# Designing a minibinder against a glutaredoxin domain protein

A lone tyrosine sits in a loop at our site, on a surface crowded with aspartates and glutamates. It belongs to the target, a glutaredoxin domain-containing protein from Verrucomicrobiota.

Here is the target's sequence: MHRNTPTLYIQSGSHACREAMAFFAQHGVSLDVRKVDDSPQNLQRLLEVTEQTETPTFVYKDCIITDFTIEEFLDEIQTYPDILRDLGLSLEALED

We begin with this helical minibinder of 85 residues: MSPGERVERASRRVARALAIYRRRRAERGSAEDLRLARISRRTVIPLLQYFIKLVRRVYRRGGLPREEAEGRIAVAEALEEAARQ

The two are predicted to dock like this:
């Protein structure tokens, strides 16, 4: 069994990135957080994996969700039920 | 964000993902180009599936006229099928 930490690509000064980080922290989701605005390596990796530079971008296994609000993330992650379970998120807990 | 704004934002995210996928698919000739096209396809198909679900939900909740919802879903389904080719 292989466990991976989800990667969240962010940039400074982004309201959406701040909200995403707060959501994952609130729900106990451990992340590998990578700031792209001060690391050419992080920006290069984001481009290699996703072919774009929008943030926040969530990458975990076969799941790539780019340029999201938390409402969008929650809707999109439902098409990945195995990943939702890996994150320890319950659909009931995610409704306001 | 209002239901209409969510649909419009999702539409723009789909359009960007499709543009990247189409560009990479057209750049034939190397194994790297094909690899990048497959990565972009992995983003496009789930986003189209999400878009279809979003439009259906917004319509069920009265946030979208029937004709608009049906049109958006039909286009998104055709795009998903084309991306799977």
């Amino acid at each position: 069994m292989h466990r991976n930490t989800p990667t969240l690509y962010i940039q400074s000064g982004s309201h959406a990135c701040r909200e995403a980080m707060a959501f994952f922290a609130q729900h106990g989701v451990s992340l590998d957080v990578r700031k792209v605005d001060d690391s050419p390596q992080n920006l290069q990796r984001l481009l290699e994996v996703t072919e774009q530079t929008e943030t926040p971008t969530f990458v975990y296994k076969d799941c790539i969700i780019t340029d999201f609000t938390i409402e969008e993330f929650l809707d999109e992650i439902q098409t990945y039920p195995d990943i939702l379970r890996d994150l320890g998120l319950s659909l009931e807990a995610l409704e306001d | 964000m209002s239901p209409g704004e969510r649909v419009e934002r999702a539409s723009r995210r789909v359009a960007r993902a499709l543009a990247i996928y189409r560009r990479r698919r057209a750049e034939r000739g190397s194994a790297e180009d094909l690899r990048l096209a497959r990565i972009s396809r992995r983003t496009v198909i789930p986003l189209l599936q999400y878009f279809i679900k979003l439009v259906r939900r917004v319509y069920r909740r009265g946030g979208l006229p029937r004709e608009e919802a049906e049109g958006r879903i039909a286009v998104a389904e055709a795009l998903e099928e084309a991306a799977r080719q």

All structures and outcomes here are computed rather than measured, with each effect inferred by comparing predicted interfaces.

At the outset, binder helix 1 presents R6, R9, R13, R16 and R24 to the target's acidic side chains. On helix 2, P46 rests against that tyrosine, target Y80, while Y50 and R57 meet target D75. This is our current lead, and every mutation is made in the binder.

1. We start with R9→Q/R13→Y/R57→K, and predicted affinity decreases sharply. In the current lead, R9 pairs with target D67 and E72, R13 with target E72 and E76, and R57 with target D75. The variant cannot be placed reliably. Removing positive charge from this acidic patch is a plausible cause, though we cannot separate the mutations.

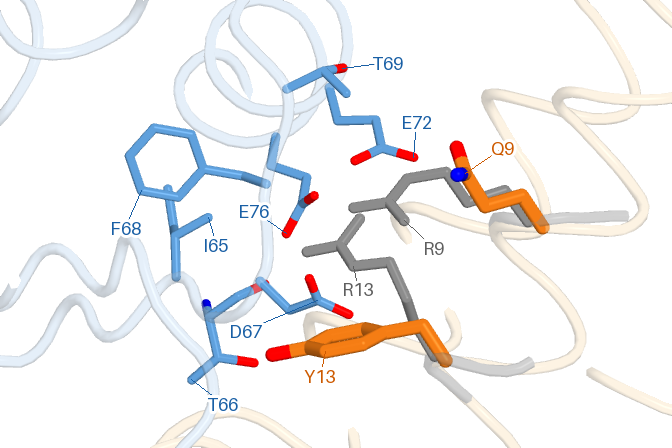
R13→Y and R9→Q are overlaid on the earlier pose, with old side chains gray, new ones orange and target residues, including D67, E72 and E76, blue. Here and below, any dashes link polar atoms that lie close in one sampled model; the text goes by what most predictions agree on, which may be fewer bonds.

2. With R16→F/I39→A/L47→Y, the modelled interaction gets much weaker. Phenylalanine cannot keep the salt bridge from R16 to target D67. On helix 2, I39 has no consistent partner and L47 only grazes target E76. The new binding arrangement is too uncertain to show what their replacements do.

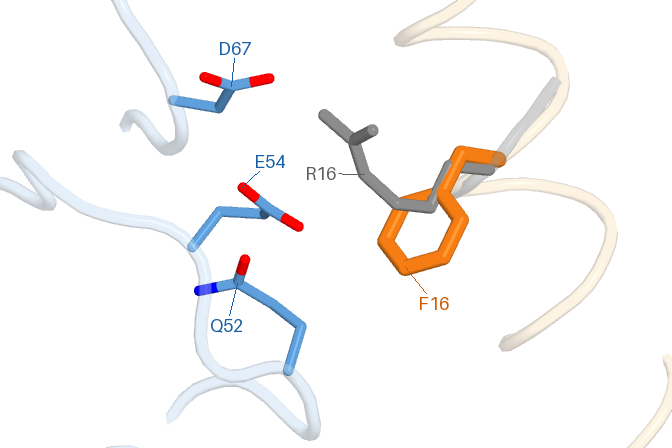
R16→F is superimposed on the earlier pose near target Q52, E54 and D67.

3. R13→H/T43→P comes out ahead in the prediction and becomes the current lead. H13 gives up arginine's salt bridges, instead lying against target D67 and hydrogen bonding to it. On helix 2, T43 only brushes target I64, whereas P43 sits against target Y80, a pairing that suits proline and an aromatic ring. The binder also shifts, so the gain could come from either mutation or from the new fit.

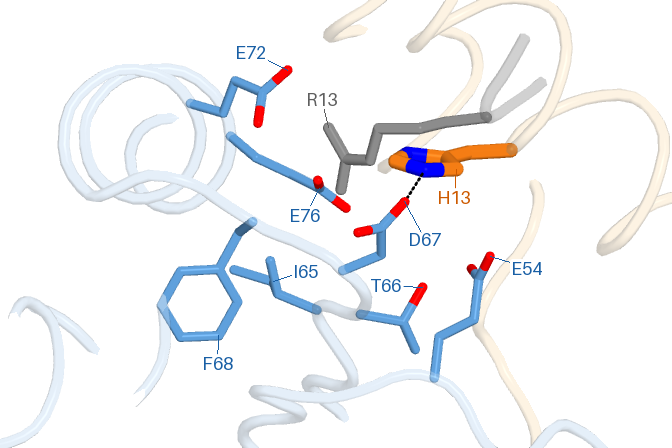
R13→H is shown with target T66, D67, E72 and E76.

4. R9→H/R57→Q is predicted to diminish binding greatly. R9 normally bonds to the backbone of target D67 and bridges to target D67 and E72, while R57 pairs with target D75. No dependable pose emerges, perhaps because these shorter, largely neutral replacements cannot sustain those links.

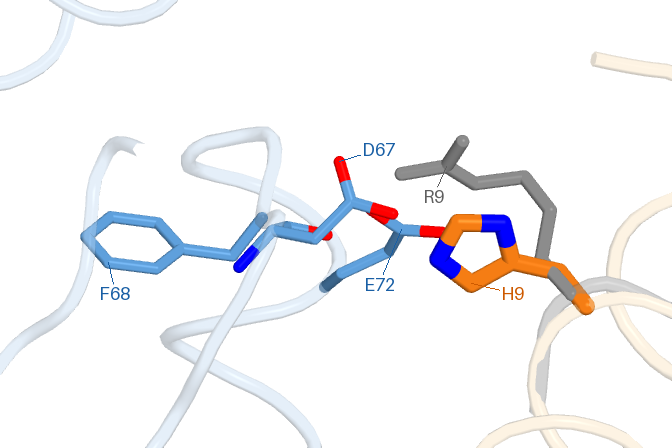
R9→H is laid over the earlier pose beside target D67, F68 and E72.

5. For H13→R/P43→N, predicted affinity decreases. R13 trades histidine's contact with target D67 for a bond to the target's T66 backbone and a salt bridge to its E76. N43 leaves target Y80 and bonds to the backbone of target I64. These new contacts look reasonable, so losing proline's packing or rigidity may be the cost.

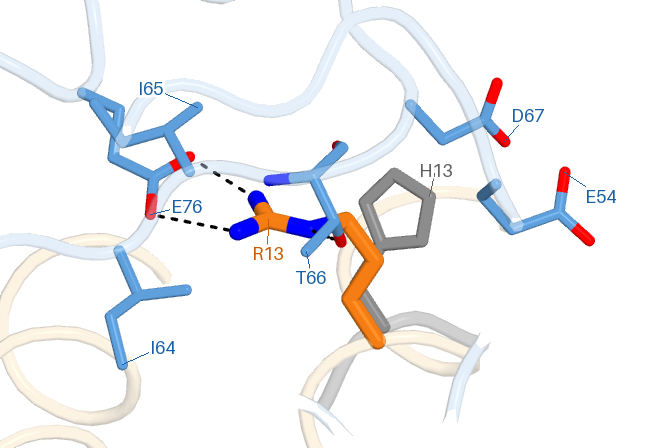
H13→R appears among target T66, D67 and E76.

6. H13→R/A19→R/P46→N is predicted to boost binding, and we carry it forward as the current lead. R13 again reaches target T66 and E76, while R19 finds no regular partner. N46 keeps proline's contact with target Y80 and adds hydrogen bonds to the backbone and side chain of target T79. Elsewhere, binder R24 gains bonds to the target backbone at E48 and V49. The asparagine amide is an appealing explanation, but it is not tested alone.

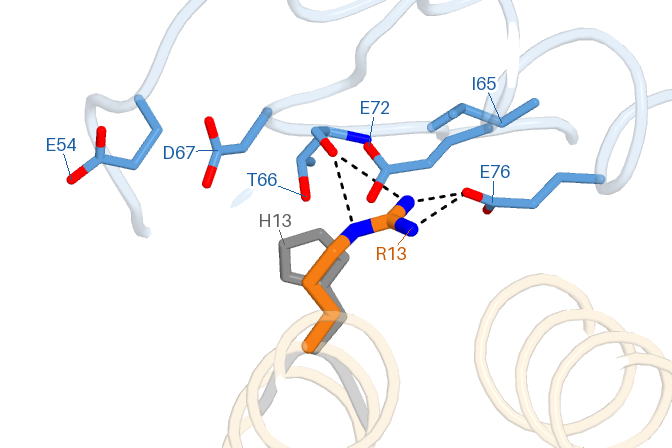
H13→R is drawn with target T66, D67, E72 and E76.

7. Next comes R6→K/R57→I, which falls far behind in the prediction. R6, early in helix 1, bridges target E71 and D75, but lysine retains only the E71 link. I57 loses contact altogether. Target D75 is thus stripped of both arginine partners, which probably explains the drop.

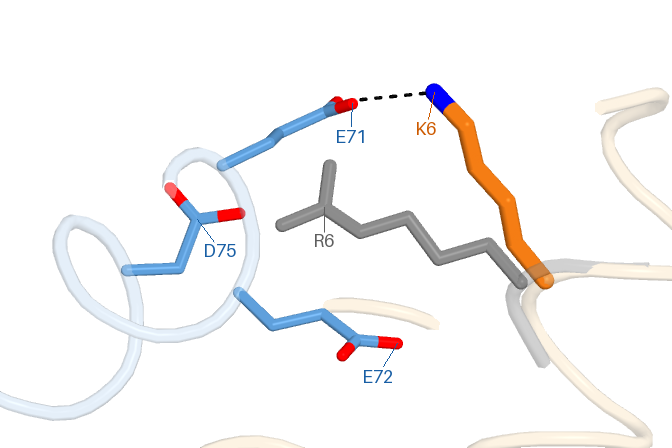
R6→K is seen beside target E71, E72 and D75.

8. Under R16→I/R42→L, the modelled interaction weakens greatly. I16 still touches target Q52 but cannot hydrogen bond to it. On helix 2, R42 lies against target Y80 and pairs with target D62 and D82, whereas leucine merely touches D62. Nonpolar side chains seem poor substitutes among these polar partners.

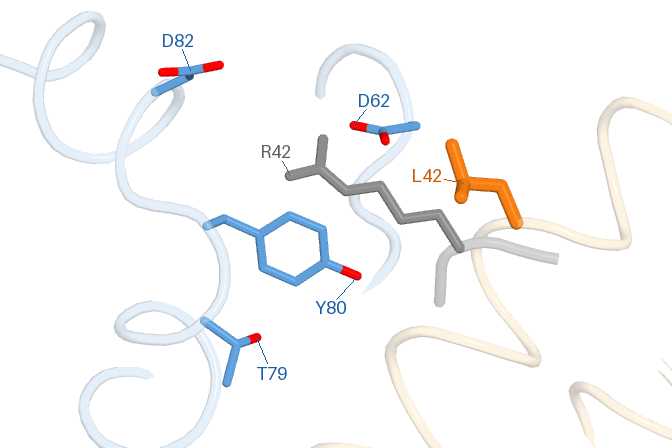
R42→L is shown near target D62, Y80 and D82.

9. With V58→F/R72→K, predicted affinity increases, making this design the current lead. Neither position, on binder helices 2 and 3 respectively, keeps contact with the target before or after. Binder R13 gains a hydrogen bond to target T66, but the contacts do not explain how these mutations help.

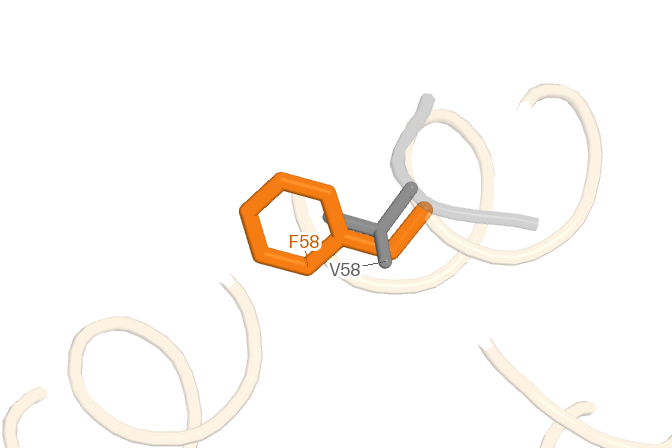
V58→F is shown with no target residue near enough to draw.

10. R9→H/I20→R/Y50→E lowers predicted affinity steeply. It replaces the arginine serving target D67 and E72, the isoleucine against target E51, and the tyrosine lying across target D75 and E76. We have no trustworthy pose, but a glutamate facing those last acids would be expected to repel them.

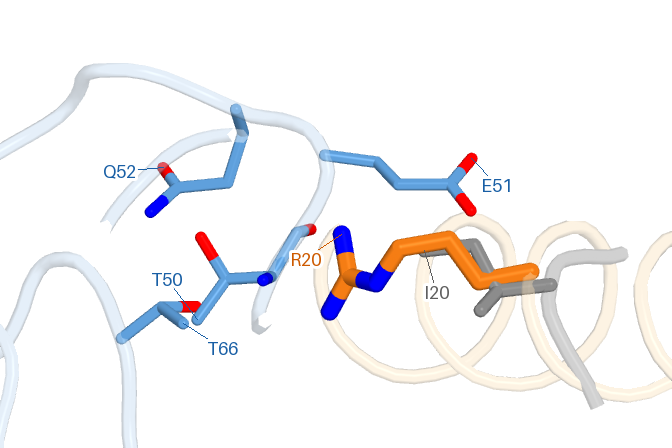
I20→R is overlaid on the earlier pose near target T50, E51 and Q52.

11. L36→R/K53→L leaves predicted affinity about the same, so the current lead stays. On helix 2, L36 touches target V49 and K53 hydrogen bonds to target Q78, while neither replacement engages the target. Those contacts appear dispensable, although a regained bond from binder R16 to target Q52 may compensate.

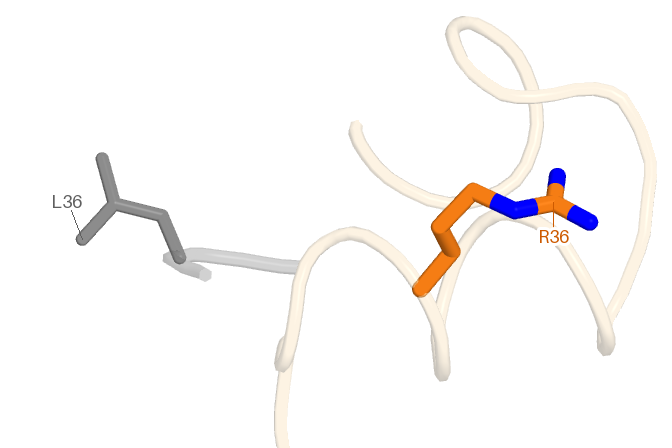
L36→R is shown with the old binder laid onto the new pose and no target residue within drawing range.

12. The prediction puts P43→N/F51→K far behind. P43, which now rests on target I64, gives way to an asparagine bonded to target Y80 and the target's D62 backbone. Nearby, binder N46 loses a hydrogen bond to target T79. Position 51 has no lasting target contact either way, though lysine there might disturb the binder's own packing.

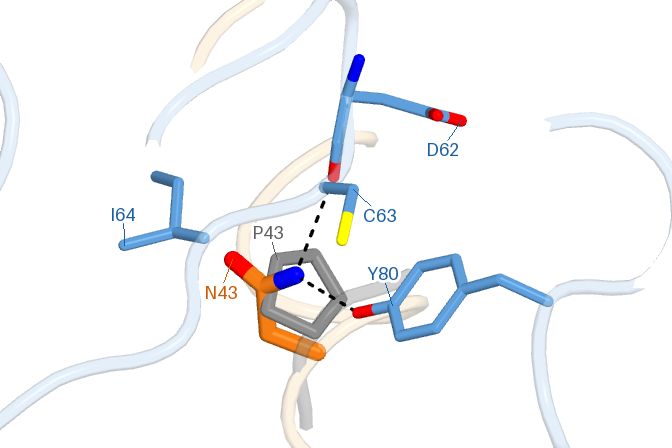
P43→N appears with target D62, I64 and Y80.

13. With L36→R/I39→L, the modelled interaction is much weaker. R36 again loses contact with target V49. I39 fits against target D62 and I64, but leucine only skims D62. Since design 11 tolerates L36→R, suspicion falls on position 39, where isoleucine's branching may fit the surface better.

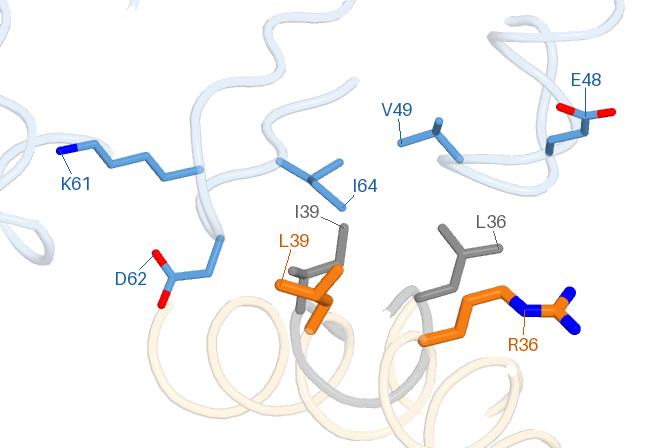
I39→L and L36→R are drawn with target V49, D62 and I64.

14. P3→A/I20→V comes out roughly level in the prediction and is not carried forward. Position 3 has no stable target contact in either form. Valine touches target E51 just as I20 does, suggesting that a smaller branched side chain suffices here on helix 1.

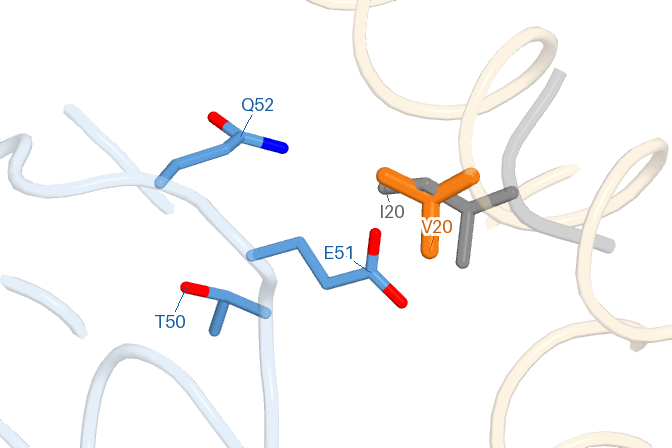
I20→V sits beside target T50, E51 and Q52.

15. After I20→F/L36→M/R57→F, predicted binding is essentially unchanged, and we keep the current lead. F20 extends the contact at target E51 across the target's V49 and T50. Meanwhile, M36 loses target V49 and F57 loses the salt bridge to target D75. Gains and losses may cancel, or R57 may matter little while binder R6 still serves that aspartate.

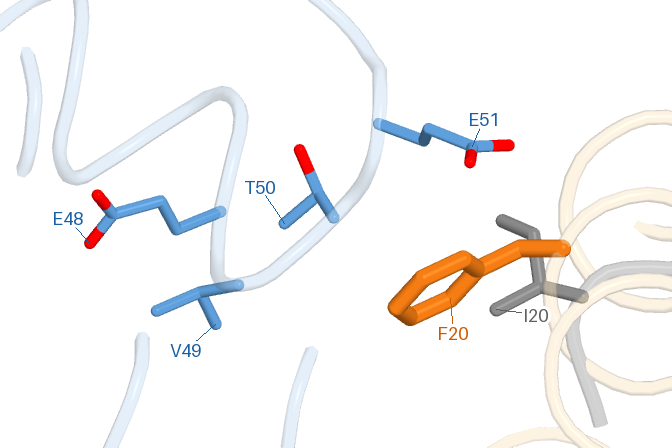
I20→F is shown with target V49, T50 and E51.

16. P43→T/N46→P is predicted to diminish binding severely. Both positions return to their starting residues. T43 scarcely reaches target I64, and P46 touches target E76 and T79 without asparagine's hydrogen bonds. This supports the value of the pair on helix 2, without telling us which matters more.

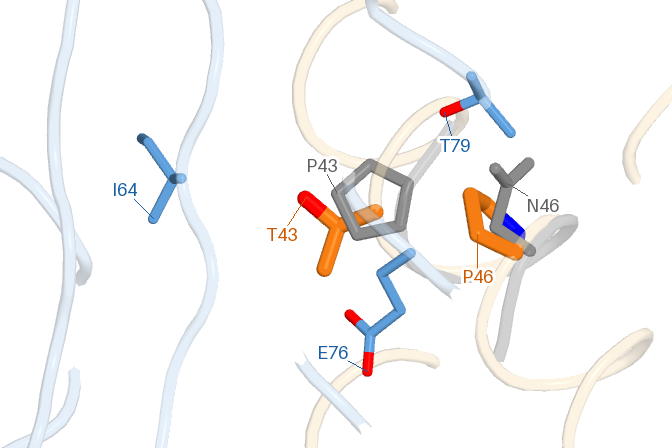
N46→P and P43→T appear near target I64, E76 and T79, with the old binder laid onto the new pose.

17. For R24→K/L47→M, predicted affinity decreases greatly. R24 pairs with target E51 and bonds to the target backbone at E48 and V49, and lysine keeps none of this. M47 lies against target E76 much as leucine does. The likelier cause is therefore the loss of arginine's broad guanidinium group, which can donate hydrogen bonds in several directions.

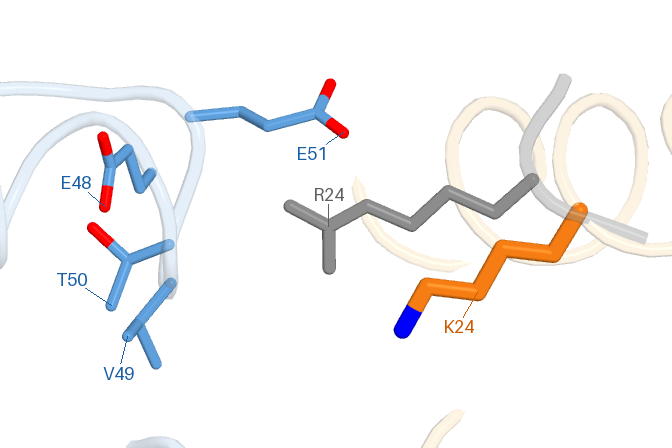
R24→K is drawn with target E48, V49 and E51.

The best design overall is design 9, which comes out far ahead of the start in the prediction and has a confidently modelled interface. It carries A19→R/T43→P/P46→N/V58→F/R72→K, with position 13 back at its original arginine.

Here is its sequence: MSPGERVERASRRVARALRIYRRRRAERGSAEDLRLARISRRPVINLLQYFIKLVRRFYRRGGLPREEAEGKIAVAEALEEAARQ

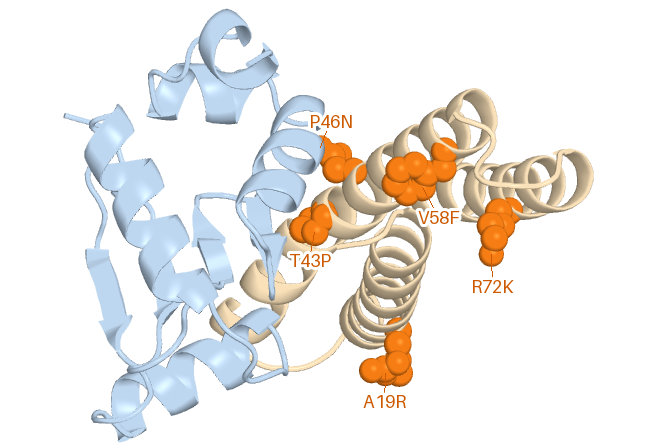
The whole final complex shows the target in pale blue and the binder in pale orange, with side chains that differ from the start as orange spheres.

So what does this target want from a binder? The predictions favor arginines along helix 1, where they can meet both acids and backbone. Binder R6 serves target E71 and D75, R9 serves target D67 and E72, R13 serves target T66 and E76, and R24 serves target E48, V49 and E51.

On helix 2, they favor close packing of I39 and P43 against target I64, an arginine at 42 between target D62 and D82, and an asparagine at 46 that bonds to target T79 beside the tyrosine we began with. Binder Y50 lies across target D75 and E76. Position 20 appears to accept nonpolar side chains of different sizes, and positions 36, 53 and 57 show some latitude.

Because the mutations come in groups, each assignment remains an inference. With that caution, the predictions favor avoiding neutral replacements at binder positions 9 and 42, lysine at 6 or 24, leucine at 39, asparagine at 43 and an acid at 50. Against this surface, a side chain's shape seems to matter even when its charge or size is preserved.